# Editing a nanobody against a plant autophagy-related protein

The target is an autophagy-related protein from Mesangiospermae: MAKSSFKLEHPLERRQAEAARIREKYPDRIPVIVEKAERSDIPDIDKKKYLVPADLTVGQFVYVVRKRIKLSAEKAIFIFVKNTLPSTAAMMSAIYEESKDEDGFLYMTYSGENTFGSM

The starting nanobody, numbered sequentially along its chain: QVQLQESGGGLEQPGGSLRLSCATSGVISGMLATGWYRQAPGKQRELVATFNSDGNATYADFVEGRFTISRDNAKNTVYLQMNGLRPEDTAVYYCHALVYSTYREDLESYWGQGTQVTVSS

Structure prediction before any mutation:
């Protein structure tokens, strides 16, 4: 069972309050939690919480994550939202509206494999 | 701190060409991408083209091969060559830079002031 370490470390009320404060202070930013998929051997990310400019595409943000984990150019990365691969052409703002968590954060999971559902 | 200055907009006829320029200055450590967005009156701002720090370019589907993004590293300038212009390309074109800031430990988005492109018969 894949569980968010951010959710385990922070009670729902605190997560909700933080996301609401971020959205109020930075309405052009999307609060995103990026975590590695369970059992993936892709490198760990050193920072999980991002305030992502709302105008980025998913593909642009995938590039950001790739650079943060220092993934070599020949290796694949896949980023999932609620166990589904979003279109790389989709706007991050659209994904946020469609798939934000009840706490107000958008949770994204990255993996070196595109078979997230075959766990 | 990144500063962006666009130039090259103007009035053109359908089928014409324009070359937009975006000069970047300031602290450019952590630059991830430079690119172009556009916004027509009453519409949402939309991505036109990007040039990633790895040298790869990507384009919106509506570009249909008519525009080319390129970079002159010596001048820290990104260009958008716009050919085959159509009336629906009429918009303000904004230069954009995506940076990872070590001070904020997060992403920063920087915008130019915009340059008007008008295509009319």
């Amino acid at each position: 069972m894949a569980k968010s370490s951010f959710k385990l470390e922070h009670p729902l009320e605190r997560r909700q309050a933080e996301a609401a404060r971020i959205r109020e202070k930075y309405p052009d930013r999307i609060p995103v939690i990026v975590e590695k998929a369970e059992r993936s051997d892709i490198p760990d990310i050193d920072k999980k919480k991002y305030l992502v400019p709302a105008d980025l595409t998913v593909g642009q943000f995938v590039y950001v994550v790739r650079k943060r984990i220092k993934l070599s150019a020949e290796k694949a990365i896949f980023i999932f939202v609620k166990n589904t691969l979003p279109s790389t052409a989709a706007m991050m703002s659209a994904i946020y509206e469609e798939s934000k968590d009840e706490d107000g954060f958008l949770y994204m999971t990255y993996s070196g494999e595109n078979t997230f559902g075959s766990m | 701190q990144v500063q962006l200055q666009e130039s090259g907009g103007g009035l053109e006829q359908p089928g014409g060409s324009l070359r937009l320029s975006c000069a970047t200055s300031g602290v450019i450590s952590g630059m991830l991408a430079t690119g172009w967005y556009r916004q027509a009156p009453g519409k949402q701002r939309e991505l036109v083209a990007t040039f990633n720090s790895d040298g790869n370019a990507t384009y919106a589907d509506f570009v249909e091969g008519r525009f080319t993004i390129s970079r002159d590293n010596a001048k820290n300038t990104v260009y958008l060559q716009m050919n085959g212009l159509r009336p629906e390309d009429t918009a303000v074109y904004y230069c954009h830079a995506l940076v990872y800031s070590t001070y904020r430990e997060d992403l920063e988005s920087y915008w130019g002031q915009g340059t008007q492109v008008t295509v009319s018969s």

Every structure and binding effect described here is a computed prediction, not a measurement.

## L32Q + L98R

The binder's Leu32, in CDR1, lies against target Tyr63 and Lys67, while its Leu98, in CDR3, meets target Leu56. Computed binding goes down sharply, and no reliable pose emerges. Polar replacements probably suit these hydrophobic contacts poorly, though either edit could be responsible.

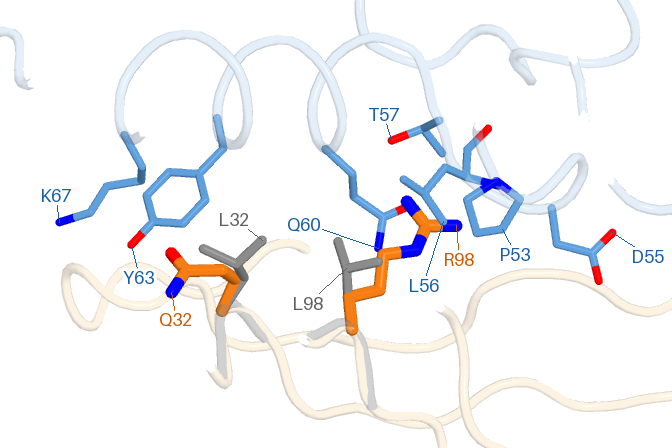
L32Q + L98R laid onto the parent's pose near target Leu56, Tyr63 and Lys67, with old side chains gray, new ones orange and target residues blue. Throughout, dashed lines are the polar contacts of just the one model drawn; the text goes by what most predictions agree on, which may be fewer bonds.

## L98M + E108K

Here the Leu98 contact with target Leu56 is edited along with CDR3's Glu108, which forms a salt bridge with target Arg29. The calculation strongly disfavors the pair and cannot settle on a binding position. Methionine is a mild substitution, so lysine facing a positive arginine is the likelier problem, but neither is tested alone.

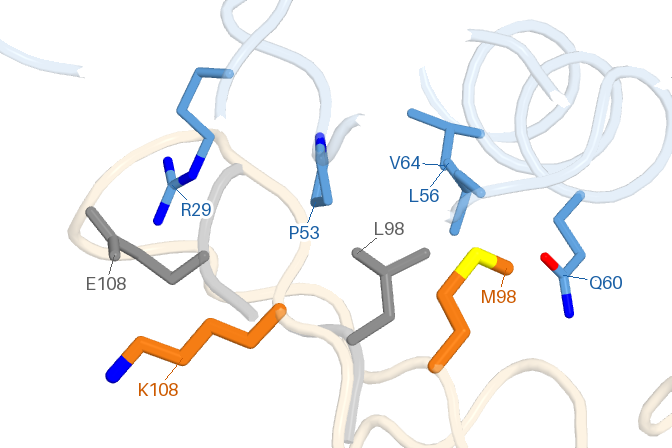
L98M + E108K, with target Arg29 and Leu56.

## L98Q + Y100F

Both edits fall in CDR3, where Leu98 touches target Leu56 and Tyr100 rests against target Arg68. Together they are expected to hurt badly, and the complex is left uncertain. Phenylalanine keeps the aromatic ring, which points suspicion toward polar glutamine beside a target leucine.

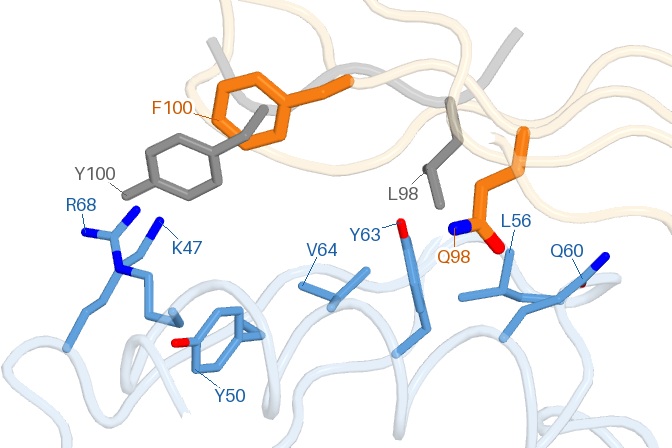
L98Q + Y100F, with target Leu56 and Arg68.

## N52T

In CDR2, Asn52 sits against Tyr63 on a target helix. With threonine, computed binding goes down. The new residue touches the same tyrosine, so the contacts do not explain the loss.

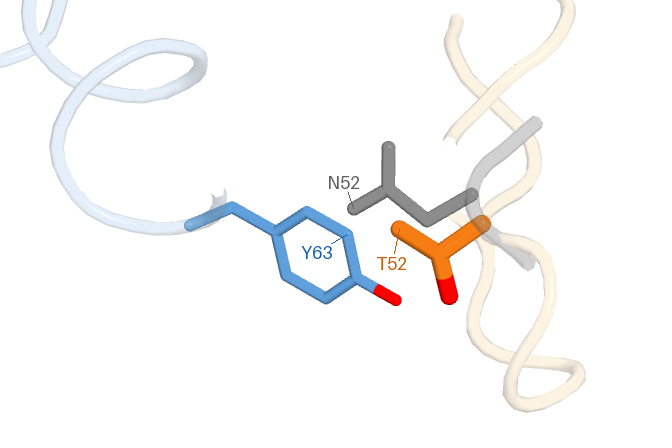
N52T, with target Tyr63.

## S53I + L107Y

CDR2's Ser53 hydrogen-bonds to target Tyr63. CDR3's Leu107 nestles among target Val52, Pro53, Phe61 and Val64, with a backbone hydrogen bond to Arg29. This design is heavily disfavored by the calculation and has no dependable pose. Isoleucine lacks serine's hydroxyl, and tyrosine may be too bulky for the hydrophobic site.

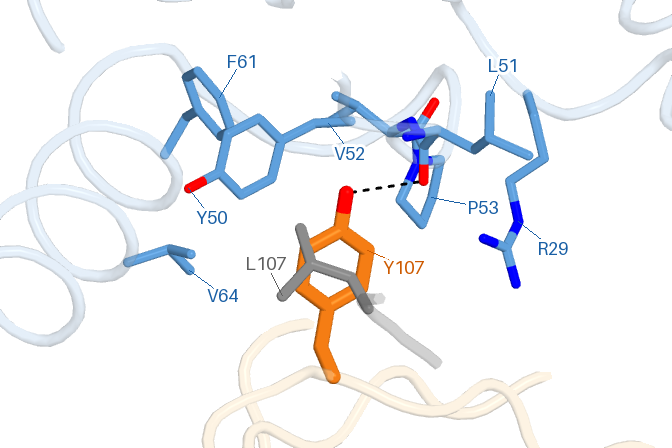
L107Y, with target Arg29, Val52, Pro53, Phe61 and Val64.

## M31I + Y100W

Met31 in CDR1 has no lasting contact with the target, while Tyr100 leans on target Arg68. Computed binding goes up, and this design becomes the parent sequence.

Ile31 makes no steady contact either, but Trp100 reaches target Lys47 and Tyr50 as well as Arg68. A broad indole ring suits both an aromatic neighbor and the long stems of basic side chains. That is a plausible source of the gain, although an indirect contribution from Ile31 cannot be excluded.

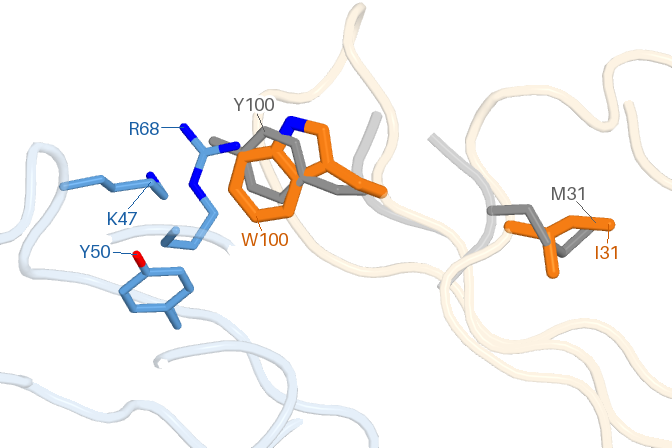
M31I + Y100W, with target Lys47, Tyr50 and Arg68.

## S53L

The binder's Ser53, hydrogen-bonded to target Tyr63, now changes alone. Leucine is expected to hurt considerably, and no convincing complex forms in the model. As with isoleucine, the likely trouble is a side chain that cannot hydrogen-bond.

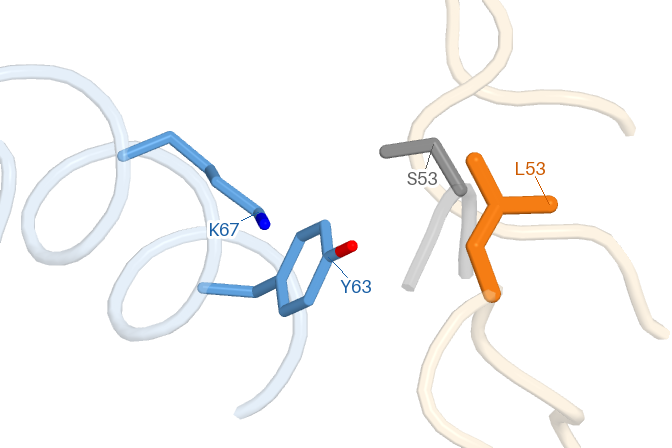
S53L, with target Tyr63 and Lys67.

## S109D

Ser109 in CDR3 touches Pro53 on a target strand. Computed binding goes down steeply with aspartate, and the binder's placement becomes uncertain. A charged group may be costly to strip of water beside a nonpolar proline ring.

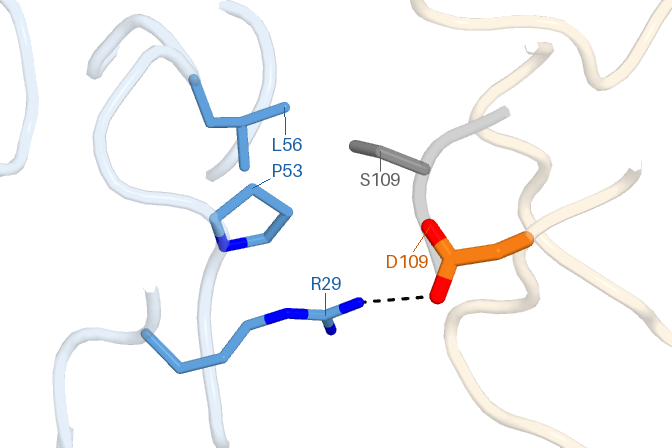
S109D, with target Arg29, Pro53 and Leu56.

## W100D

The binder's Trp100 spans target Lys47, Tyr50 and Arg68. The calculation strongly disfavors aspartate here.

Asp100 forms a salt bridge with Arg68 but gives up the ring's other partners. The binder's Asp106 also loses its hold on target Tyr50 and Leu51, including a hydrogen bond to the Leu51 backbone. New contacts appear, among them a salt bridge from Asp106 to target Arg29, but apparently cannot replace the lost packing.

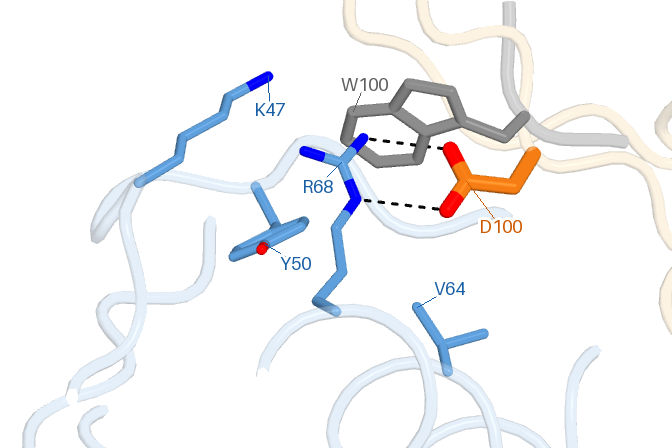
W100D, with target Lys47, Tyr50 and Arg68.

## R104I + L107S

CDR3's Arg104 has no consistent target partner, whereas Leu107 occupies the hydrophobic site around target Pro53, Phe61 and Val64. Computed binding goes far down, with no trustworthy pose. Small, polar serine probably leaves that site underfilled, though Ile104 may contribute.

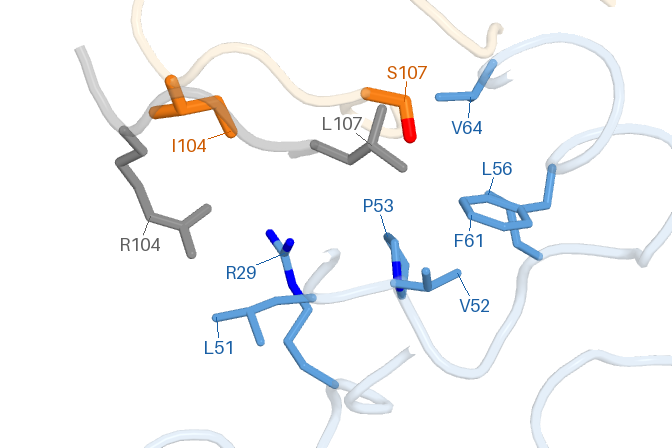
R104I + L107S, with target Arg29, Pro53, Phe61 and Val64.

## A33L

Ala33 in CDR1 makes no steady contact with the target. Leucine is expected to help, and the edit joins the parent sequence.

Leu33 reaches Gln60 and Tyr63 on the target helix, and the neighboring Leu32 picks up contact with target Lys67. The longer side chain seems to fill space that alanine leaves empty.

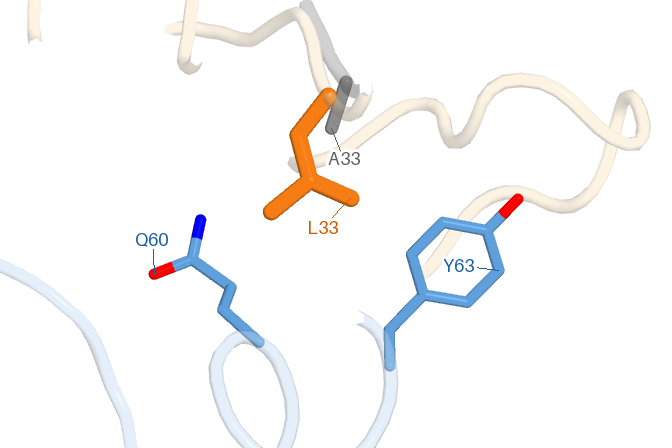
A33L, with target Gln60 and Tyr63.

## S53Q

In the current parent sequence, Ser53 hydrogen-bonds to target Tyr63 through both side chain and backbone. Glutamine leaves computed binding about level, and the parent sequence keeps serine.

Gln53 retains the backbone bond, while its side chain bonds to target Lys67 instead. Set beside the leucine result on an earlier parent, this suggests that polarity matters more than size here.

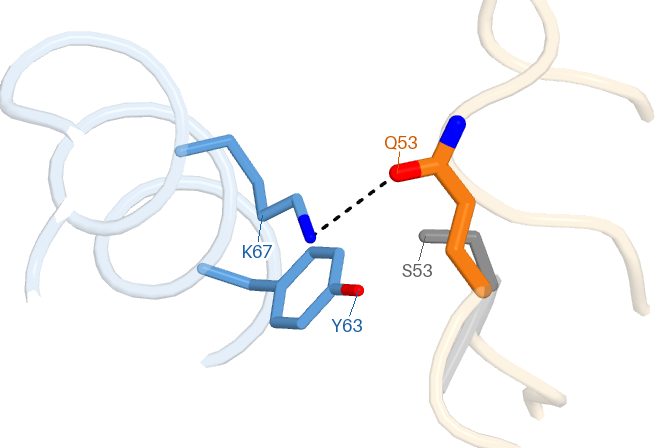
S53Q, with target Tyr63 and Lys67.

## R104T + L107W

The binder's Arg104 now lies near the like-charged target Arg29. Leu107 bonds to Arg29 through its backbone and touches target Pro53, Phe61 and Val64. The pair is expected to hurt greatly, and the model finds no secure placement.

Removing a repulsion should be harmless, so overcrowding by tryptophan is the likelier cause. Larger and smaller replacements of Leu107 all fare poorly, although each comes with a second edit.

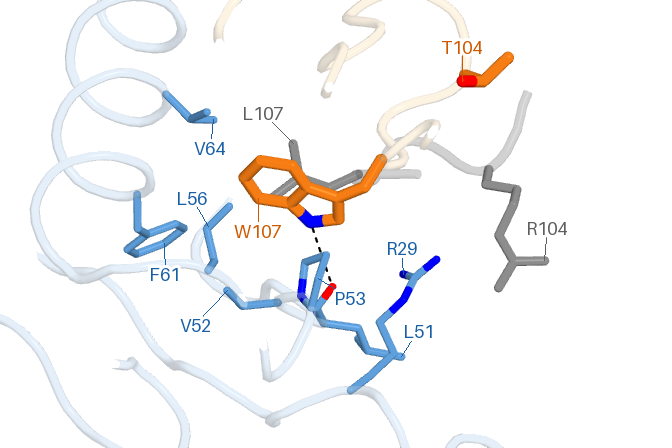
R104T + L107W, with target Arg29, Pro53, Phe61 and Val64.

## L33Y

The binder's Leu33 rests against target Gln60 and Tyr63. The calculation is roughly indifferent to tyrosine, so the parent sequence stays as it is.

Tyr33 touches the same residues, but the binder's Leu47 loses contact with target Thr57, and its Thr50 loses a hydrogen bond to target Gln60. Any benefit from the larger ring may be offset by these losses.

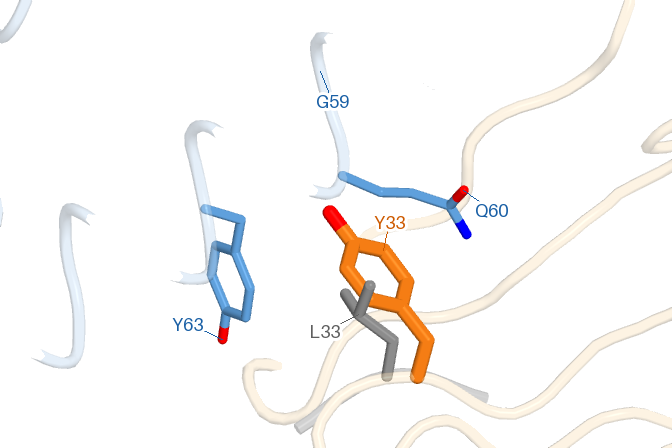
L33Y, with target Gln60 and Tyr63.

## W100D + S109V

Before these edits, Trp100 covers target Lys47, Tyr50 and Arg68, and Ser109 touches target Pro53. Computed binding goes down by a wide margin.

Val109 keeps the proline contact, and Asp100 again pairs with Arg68. The binder's Glu105 trades its backbone hydrogen bond to target Lys47 for a salt bridge with Lys49, and its Asp106 again leaves target Tyr50. Since W100D is damaging alone, it probably accounts for the drop, and little can be concluded about valine.

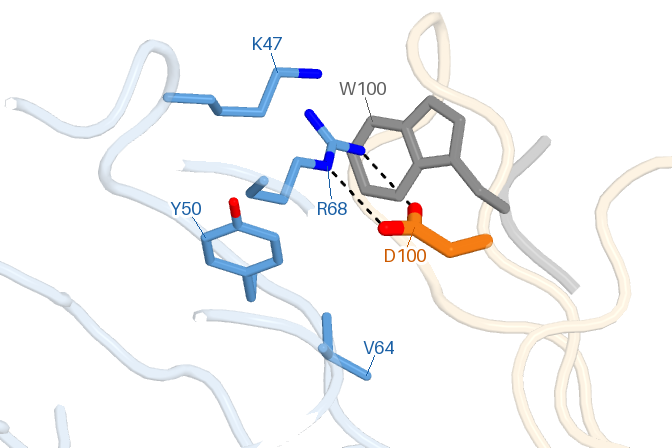
W100D, with target Lys47, Tyr50 and Arg68.

## D54N + L98P

CDR2's Asp54 lies against target Tyr63, hydrogen-bonds to it and forms a salt bridge with target Lys67. Leu98 contacts target Leu56. The design is strongly disfavored by the calculation, and its pose is unresolved. Asparagine removes the charge needed for the salt bridge, while proline may distort the base of CDR3; either could suffice.

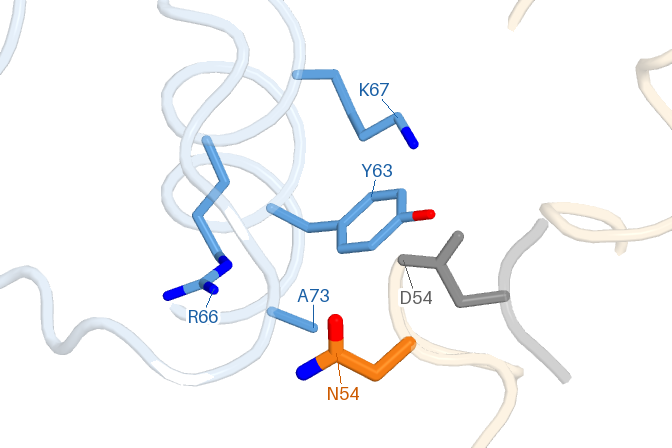
D54N laid onto the parent's pose, with target Tyr63 and Lys67.

## N52T + S109P

The binder's Asn52 touches target Tyr63, and its Ser109 touches target Pro53. The calculation favors this pair, and both edits enter the parent sequence.

Thr52 and Pro109 keep the same partners, while Leu33 loses contact with target Tyr63, so the contacts do not explain the gain. Proline may stiffen CDR3 and offer a nonpolar surface to the target's own proline. N52T alone is disfavored on the starting sequence, which points toward Pro109, but the parent has since changed and S109P is never tested alone.

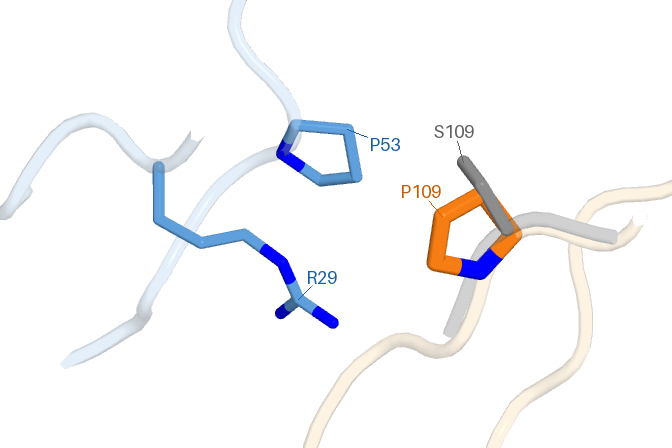
S109P, with target Arg29 and Pro53.

## The resulting nanobody

The best design carries M31I + A33L + N52T + Y100W + S109P. Its computed binding is far above that of the starting nanobody, and its interface is predicted with confidence.

Its sequence is: QVQLQESGGGLEQPGGSLRLSCATSGVISGILLTGWYRQAPGKQRELVATFTSDGNATYADFVEGRFTISRDNAKNTVYLQMNGLRPEDTAVYYCHALVWSTYREDLEPYWGQGTQVTVSS

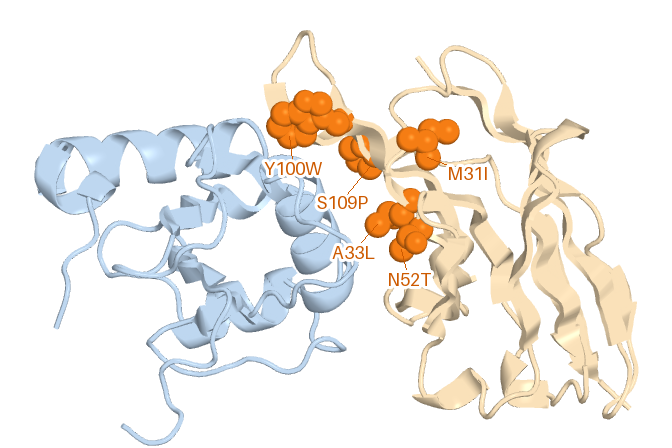
The whole final complex, with the target pale blue, the binder pale orange and side chains that differ from the start as orange spheres.

## What this target wants from a binder

In CDR3, the predictions favor a broad aromatic side chain at position 100, across target Lys47, Tyr50 and Arg68. They support keeping Leu98 against target Leu56, Leu107 against Pro53, Phe61 and Val64, and Glu108 opposite Arg29, although that evidence comes from paired edits. Proline at binder position 109 suits the best design, whose Asp106 also bonds to the backbone of target Leu51.

Along the target helix, the predictions favor leucine or tyrosine at binder position 33, near Gln60, and a hydrogen-bonding side chain at 53, near Tyr63 and Lys67. The best design also keeps Leu32 and acidic Asp54 against target Lys67. Its untested framework residues Tyr37, Leu47 and Trp111 meet target Asp55, Thr57 and Gln60.

The predictions argue against leucine at binder position 53, aspartate at 109, and trading the ring at 100 for a salt bridge. More tentatively, they disfavor resizing Leu107, making Leu98 polar, or giving up the negative charges at 54 and 108.